Interviewer: How does a binder grip a helical surface where leucines and aromatic rings lie among charged side chains? That is the problem this DUF3847 domain-containing protein from Anaerotruncus poses for an 87-residue minibinder.

The target is: MPLNDLIASYQQTITALQKRREELRRRTRLVRGKAYLDLLRRIDTLAAEERDTLEALRLLSRCKRWN

The starting binder is: MEVEFSEDVQKKLKELEEELVSLREAAAKGNPTDVTMAAKAIIDIFEELAEELSKDVKYYFLMQFVEGFEIWLRKRQKRRREEEEEE

Modelled complex:
Amino acid sequence: MPLNDLIASYQQTITALQKRREELRRRTRLVRGKAYLDLLRRIDTLAAEERDTLEALRLLSRCKRWN
Amino acid sequence: MEVEFSEDVQKKLKELEEELVSLREAAAKGNPTDVTMAAKAIIDIFEELAEELSKDVKYYFLMQFVEGFEIWLRKRQKRRREEEEEE
């Protein structure tokens, strides 16, 4: 069923976003000034993307009952 | 020759088709608010029609819904890779 594969892909995306946010968070300790602020913006963007991806996963999971 | 749907079911099917178009368009544009709005409307219509439609018709619409989310996932993955790997 392609729905289950897509759900797994969304779960993997959430995991990848969390790992990338943590990687960027570690980098914030190595930079200052503009580079630091740019990292903070990227971390915030990834947080928003994670929120959107979690909502998508919730909606896709509701469709499993159609089977 | 023709499957007879009630007028109420016919109206809901038209709405479902329109929302599926909206989902694909929003997914291609990468607009998360529009994607989730269309998806919520589609799920509500699916649930209203669950006992009115054959298994084959439900599968047809489910596959279009899944396709919309695949488009959106691929667009976001591509965009993120491009932004991070051009540094």
């Amino acid at each position: 069923m392609p729905l289950n594969d897509l759900i797994a892909s969304y779960q993997q995306t959430i995991t990848a976003l969390q790992k990338r946010r943590e990687e960027l968070r570690r980098r914030t300790r190595l930079v200052r000034g503009k580079a630091y602020l740019d990292l903070l913006r990227r971390i915030d963007t990834l947080a928003a993307e994670e929120r959107d991806t979690l909502e998508a996963l919730r909606l896709l999971s509701r469709c499993k009952r159609w089977n | 020759m023709e499957v007879e749907f009630s007028e109420d079911v016919q109206k809901k099917l038209k709405e479902l088709e329109e929302e599926l178009v909206s989902l694909r368009e929003a997914a291609a544009k990468g607009n998360p608010t529009d994607v989730t709005m269309a998806a919520k409307a589609i799920i509500d219509i699916f649930e209203e029609l669950a006992e009115e439609l054959s298994k084959d018709v439900k599968y047809y619409f489910l596959m279009q819904f899944v396709e919309g989310f695949e488009i959106w996932l691929r667009k976001r993955q591509k965009r993120r890779r491009e932004e991070e790997e051009e540094e």

Designer: It has to cover the oily patches while leaving charges with water or a partner. Every structure and outcome here is a computational prediction, judged at the interface rather than measured.

Interviewer: What does Glu85Leu do, at a spot in binder helix 3 with no stable target contact?

Designer: Predicted binding is essentially unchanged. Leucine finds no partner either, so the starting design remains the running best.

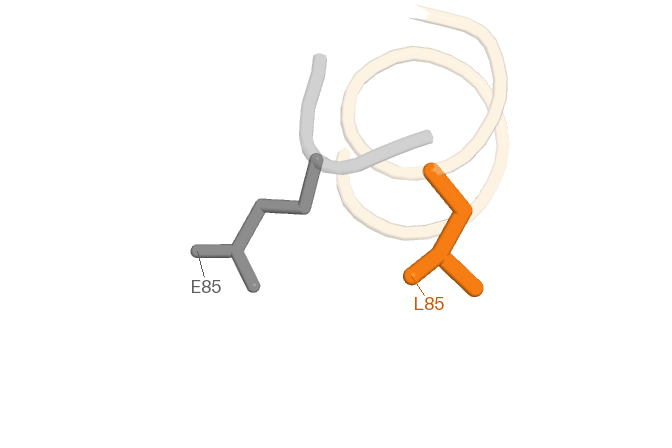
Glu85Leu, old side chain gray and new orange, with no target residues (blue elsewhere) near enough to draw. Dashes in these pictures mark polar contacts in a single prediction; the text counts only contacts that most of the models share.

Interviewer: And Pro32Lys+Phe69Tyr? In helix 2, the proline meets target Asp52; in helix 3, the phenylalanine meets target Tyr10, Ala56 and Leu60.

Designer: Predicted binding is reduced, and no reliable pose emerges. Burying a hydroxyl may be costly, but either swap could be responsible.

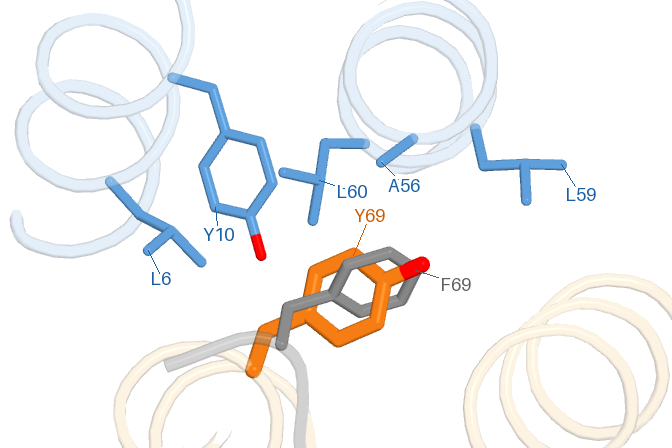
Phe69Tyr among target Tyr10, Ala56, Leu59 and Leu60.

Interviewer: What about Phe46Val in helix 2, where the ring rests against target Cys63 and Trp66?

Designer: This variant is far less likely to bind, by the model, and cannot be placed with confidence. Valine probably lacks the reach, and it also suits helices less well.

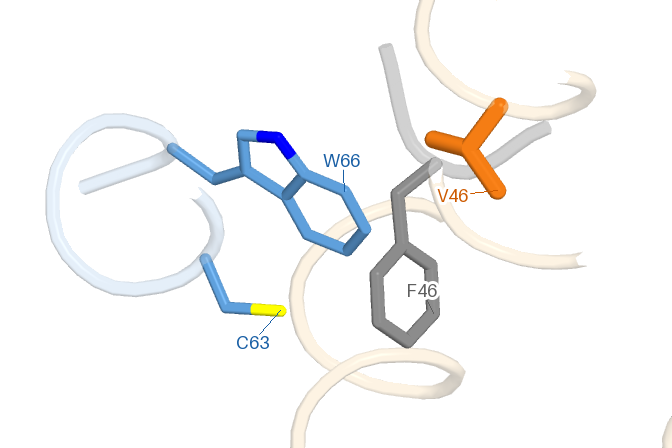
Phe46Val beside target Cys63 and Trp66.

Interviewer: One turn away, binder Ile43 touches target Leu59 and Cys63. How does Ile43Phe fare?

Designer: It is predicted to be harmless, but isn't kept. The ring also reaches target Arg62 and Trp66, while some contacts elsewhere disappear, perhaps cancelling the gain.

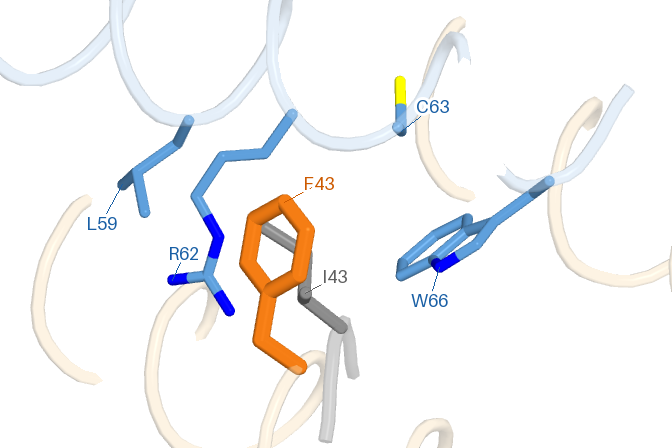
Ile43Phe with target Leu59, Arg62, Cys63 and Trp66.

Interviewer: Glu83Pro replaces a helix 3 residue that only grazes target Arg42. What happens?

Designer: It scores below the running best. Proline makes no lasting contact, and binder Arg76 and Glu87 lose polar links to target Thr53 and Arg42, respectively. Lacking a backbone NH, proline may disturb the helix.

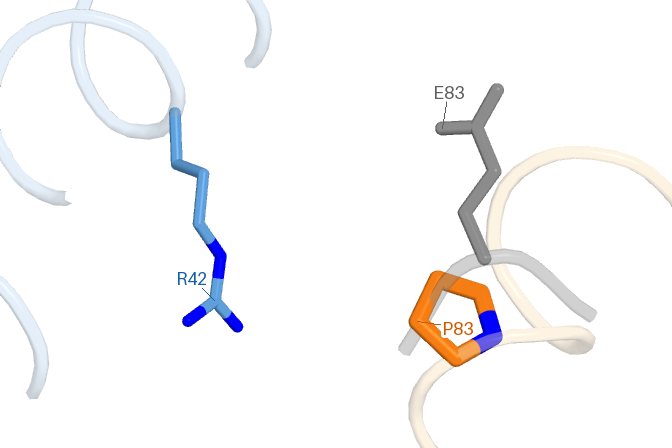
Glu83Pro near target Arg42.

Interviewer: How does Ala39Val+Val66Ile turn out? The helix 2 alanine scarcely meets target Leu59, and the helix 3 valine rests on target Leu3 and Leu6.

Designer: Predicted binding is greatly reduced, with no credible pose. Both swaps add bulk and may crowd the interface, but neither can be singled out.

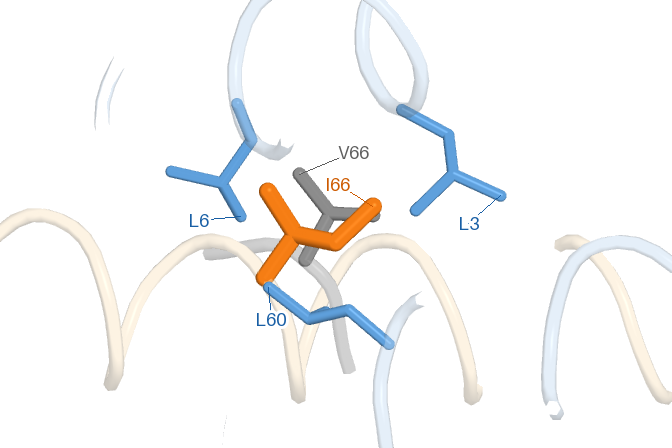
Val66Ile with target Leu3, Leu6 and Leu60.

Interviewer: Take Leu73Met+Glu87Pro. The helix 3 leucine lies against target Tyr10 and Thr13, and the terminal glutamate pairs with target Arg42.

Designer: Together they are predicted to be harmful. Methionine touches target Ser9 and Tyr10, giving up Thr13, and proline loses the salt bridge. Their effects can't be separated here.

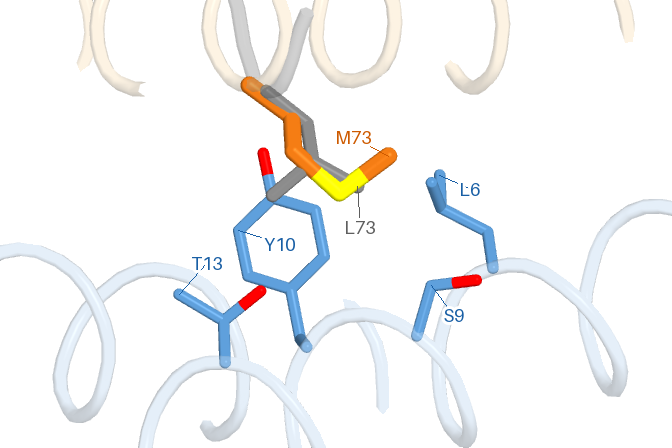
Leu73Met with target Leu6, Ser9, Tyr10 and Thr13.

Interviewer: What of Ala39Gly, where a helix 2 methyl group brushes target Leu59?

Designer: Predicted binding is improved, making this the running best. Glycine hardly touches that leucine either, but target Arg62 gains packing from binder Ile43 and a salt bridge from binder Asp44. Removing the methyl may let the helix settle differently.

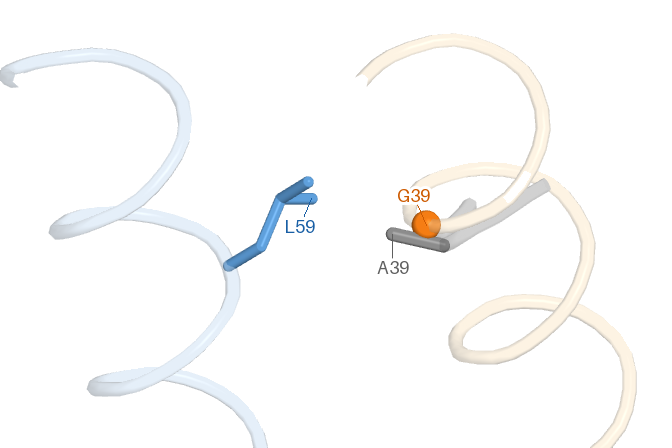
Ala39Gly next to target Leu59.

Interviewer: On that background, consider Phe46Val+Trp72Tyr. The phenylalanine touches target Trp66, and the helix 3 tryptophan touches target Tyr10, Asp52 and Ala56.

Designer: The pair scores far below the running best, without a dependable pose. Phe46Val is the likelier cause, given its result alone.

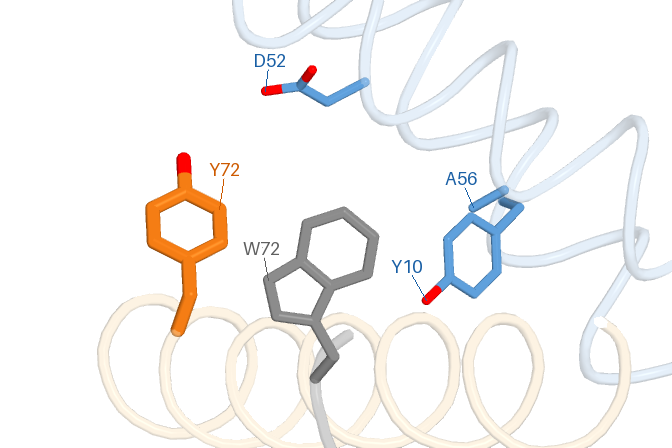
Trp72Tyr overlaid on the earlier pose, with target Tyr10, Asp52 and Ala56.

Interviewer: And Ile43Tyr? That binder isoleucine now contacts target Leu59 and Arg62.

Designer: Predicted binding is sharply reduced, and the binder's placement is uncertain. Since phenylalanine is tolerated, the extra hydroxyl may fit poorly, though Ala39Gly could also have left less room for a ring.

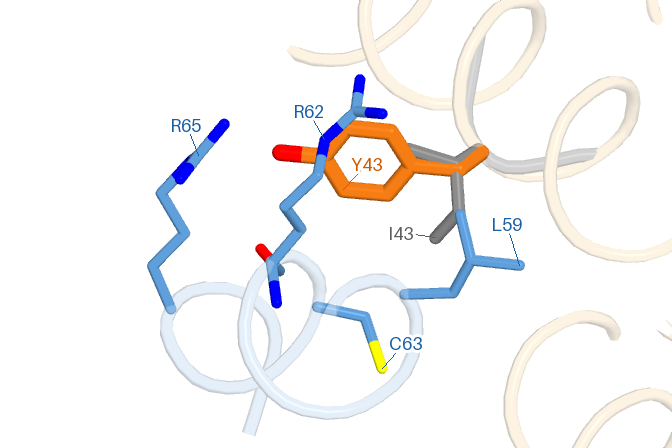
Ile43Tyr overlaid on the earlier pose, with target Leu59, Arg62, Cys63 and Arg65.

Interviewer: Binder Lys40, in helix 2, leans on target Leu59. What follows from Lys40Phe?

Designer: By the model, it is much less likely to bind. There is no trustworthy pose to explain why, though a rigid ring may fit badly where a flexible, charged chain can bend toward water.

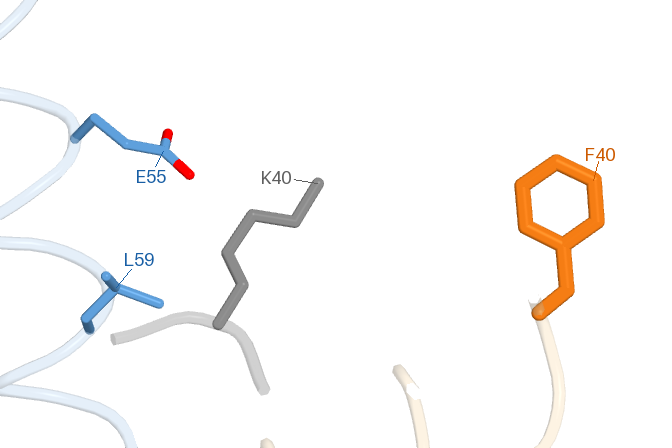
Lys40Phe overlaid on the earlier pose, with target Glu55 and Leu59.

Interviewer: How about Leu62Gln in helix 3? The leucine sits against target Cys63, Trp66 and Asn67.

Designer: It is predicted to be helpful and joins Ala39Gly in the running best. Glutamine still meets target Trp66, and hydrogen-bonds to Asn67 and the Cys63 backbone. An amide plausibly suits the end of a target helix, where backbone groups lack their usual partners.

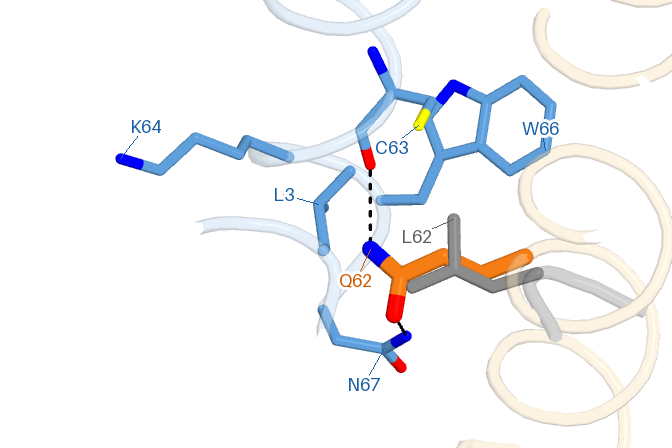
Leu62Gln with target Cys63, Trp66 and Asn67.

Interviewer: Farther along helix 3, binder Arg80 now only skims target Thr13. What does Arg80Tyr bring?

Designer: It scores about level with the running best and isn't carried forward. Tyrosine contacts target Leu17 and hydrogen-bonds to target Glu49, so added contacts alone don't explain the result.

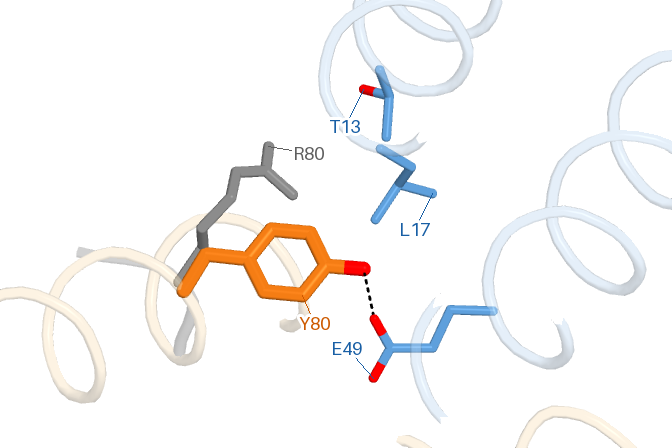
Arg80Tyr with target Thr13, Leu17 and Glu49.

Interviewer: And Ala50Arg+Trp72Tyr? The helix 2 alanine has no regular partner, while the tryptophan covers target Tyr10, Asp52 and Ala56.

Designer: This variant scores above the running best, and both swaps are kept. Arginine hydrogen-bonds to the backbone of target Arg65. Tyrosine retains only target Ala56, while binder Leu73 gains target Ser9 and Thr13. Either the arginine's reach or repacking around the smaller ring could account for it; neither swap is isolated.

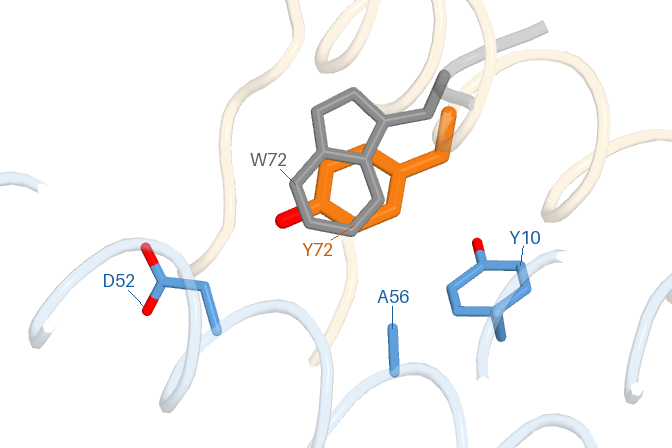
Trp72Tyr with target Tyr10, Asp52 and Ala56.

Interviewer: What about Tyr59Ala+Glu87Gln? The helix 3 tyrosine just reaches target Asn67, and the glutamate pairs with target Arg42.

Designer: Predicted binding is about the same, so the running best stands. Neither new residue holds onto the target, suggesting that this terminal salt bridge is dispensable.

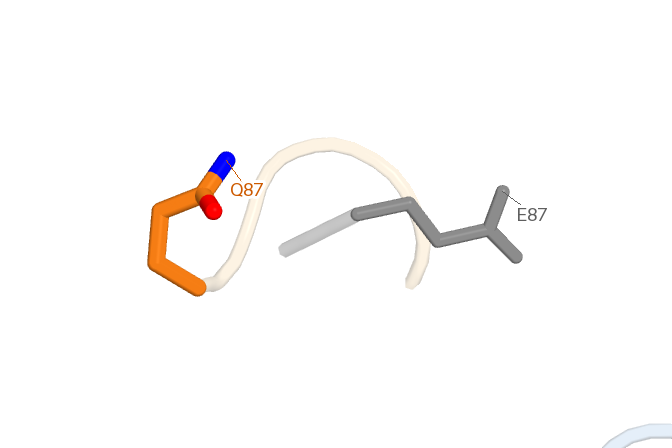
Glu87Gln, the old binder overlaid on the new pose, with no target residue near enough to draw.

Interviewer: Binder Arg80 now touches target Leu17 and forms a salt bridge with target Glu49. How does Arg80Trp compare?

Designer: The swap is predicted to be neutral and isn't adopted. Tryptophan lies against target Leu17, Leu46 and Glu49, so broader packing may offset the lost charge pair.

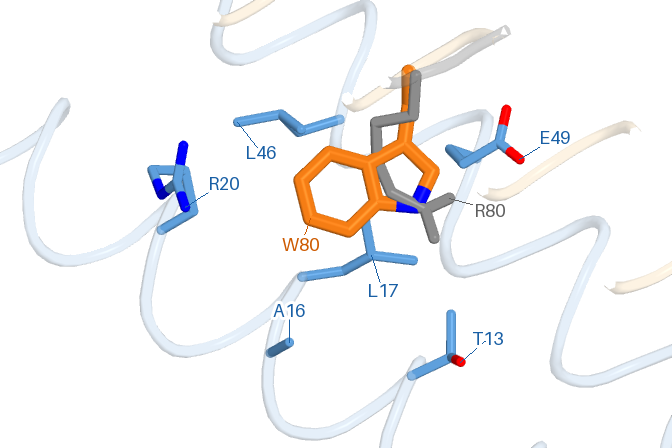
Arg80Trp with target Leu17, Leu46 and Glu49.

Interviewer: What does Phe46Val do on this background, with the ring still against target Trp66?

Designer: Again it is predicted to be very harmful, leaving no convincing pose. The added hydrogen bonds nearby apparently cannot make up for the ring.

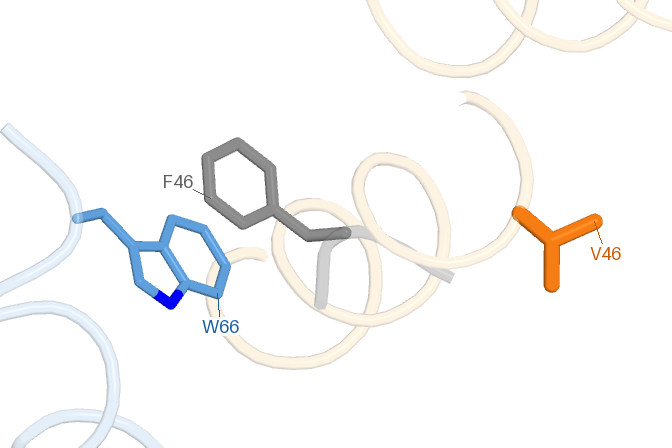
Phe46Val overlaid on the earlier pose, beside target Trp66.

Interviewer: And Glu85Leu here, where the glutamate still has no consistent target partner?

Designer: Predicted binding is effectively unchanged, and the swap is left out. Leucine also stays clear, as expected outside the interface.

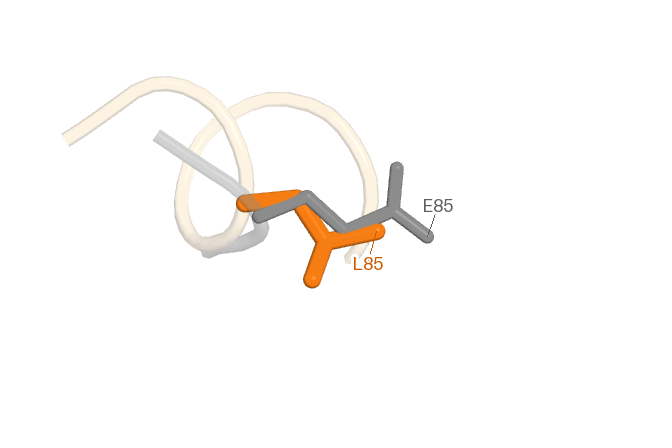
Glu85Leu, with no target residue near enough to draw.

Interviewer: Which design comes out best overall?

Designer: Ala39Gly+Ala50Arg+Leu62Gln+Trp72Tyr, which is far more likely to bind than the start, by the model, and has a confidently predicted interface.

Its sequence is: MEVEFSEDVQKKLKELEEELVSLREAAAKGNPTDVTMAGKAIIDIFEELREELSKDVKYYFQMQFVEGFEIYLRKRQKRRREEEEEE

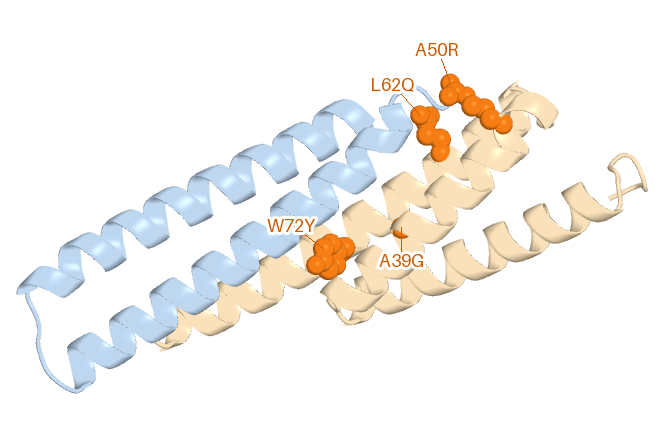
The final complex, target pale blue and binder pale orange, with side chains changed from the start as orange spheres.

Interviewer: So what does this target want from a binder?

Designer: The predictions favor a hydrophobic core on helices 2 and 3. Binder Phe46 supplies a ring against target Trp66, binder Ile43, Phe65 and Phe69 cover the patch around target Leu59 and Leu60, and binder Leu73 meets target Tyr10. Beside this core, they favor tiny glycine at binder position 39.

At the rim, they favor side chains that hydrogen-bond to the target's backbone: glutamine at binder position 62, and arginine at 50 in combination with tyrosine at 72. Position 80 accepts arginine or a large aromatic, while 85 and 87 appear to contribute little.

They argue against valine at 46, tyrosine at 43, phenylalanine at 40 and proline at 83. The pairs Pro32Lys+Phe69Tyr, Ala39Val+Val66Ile and Leu73Met+Glu87Pro are also disfavored, though the blame within each remains unresolved.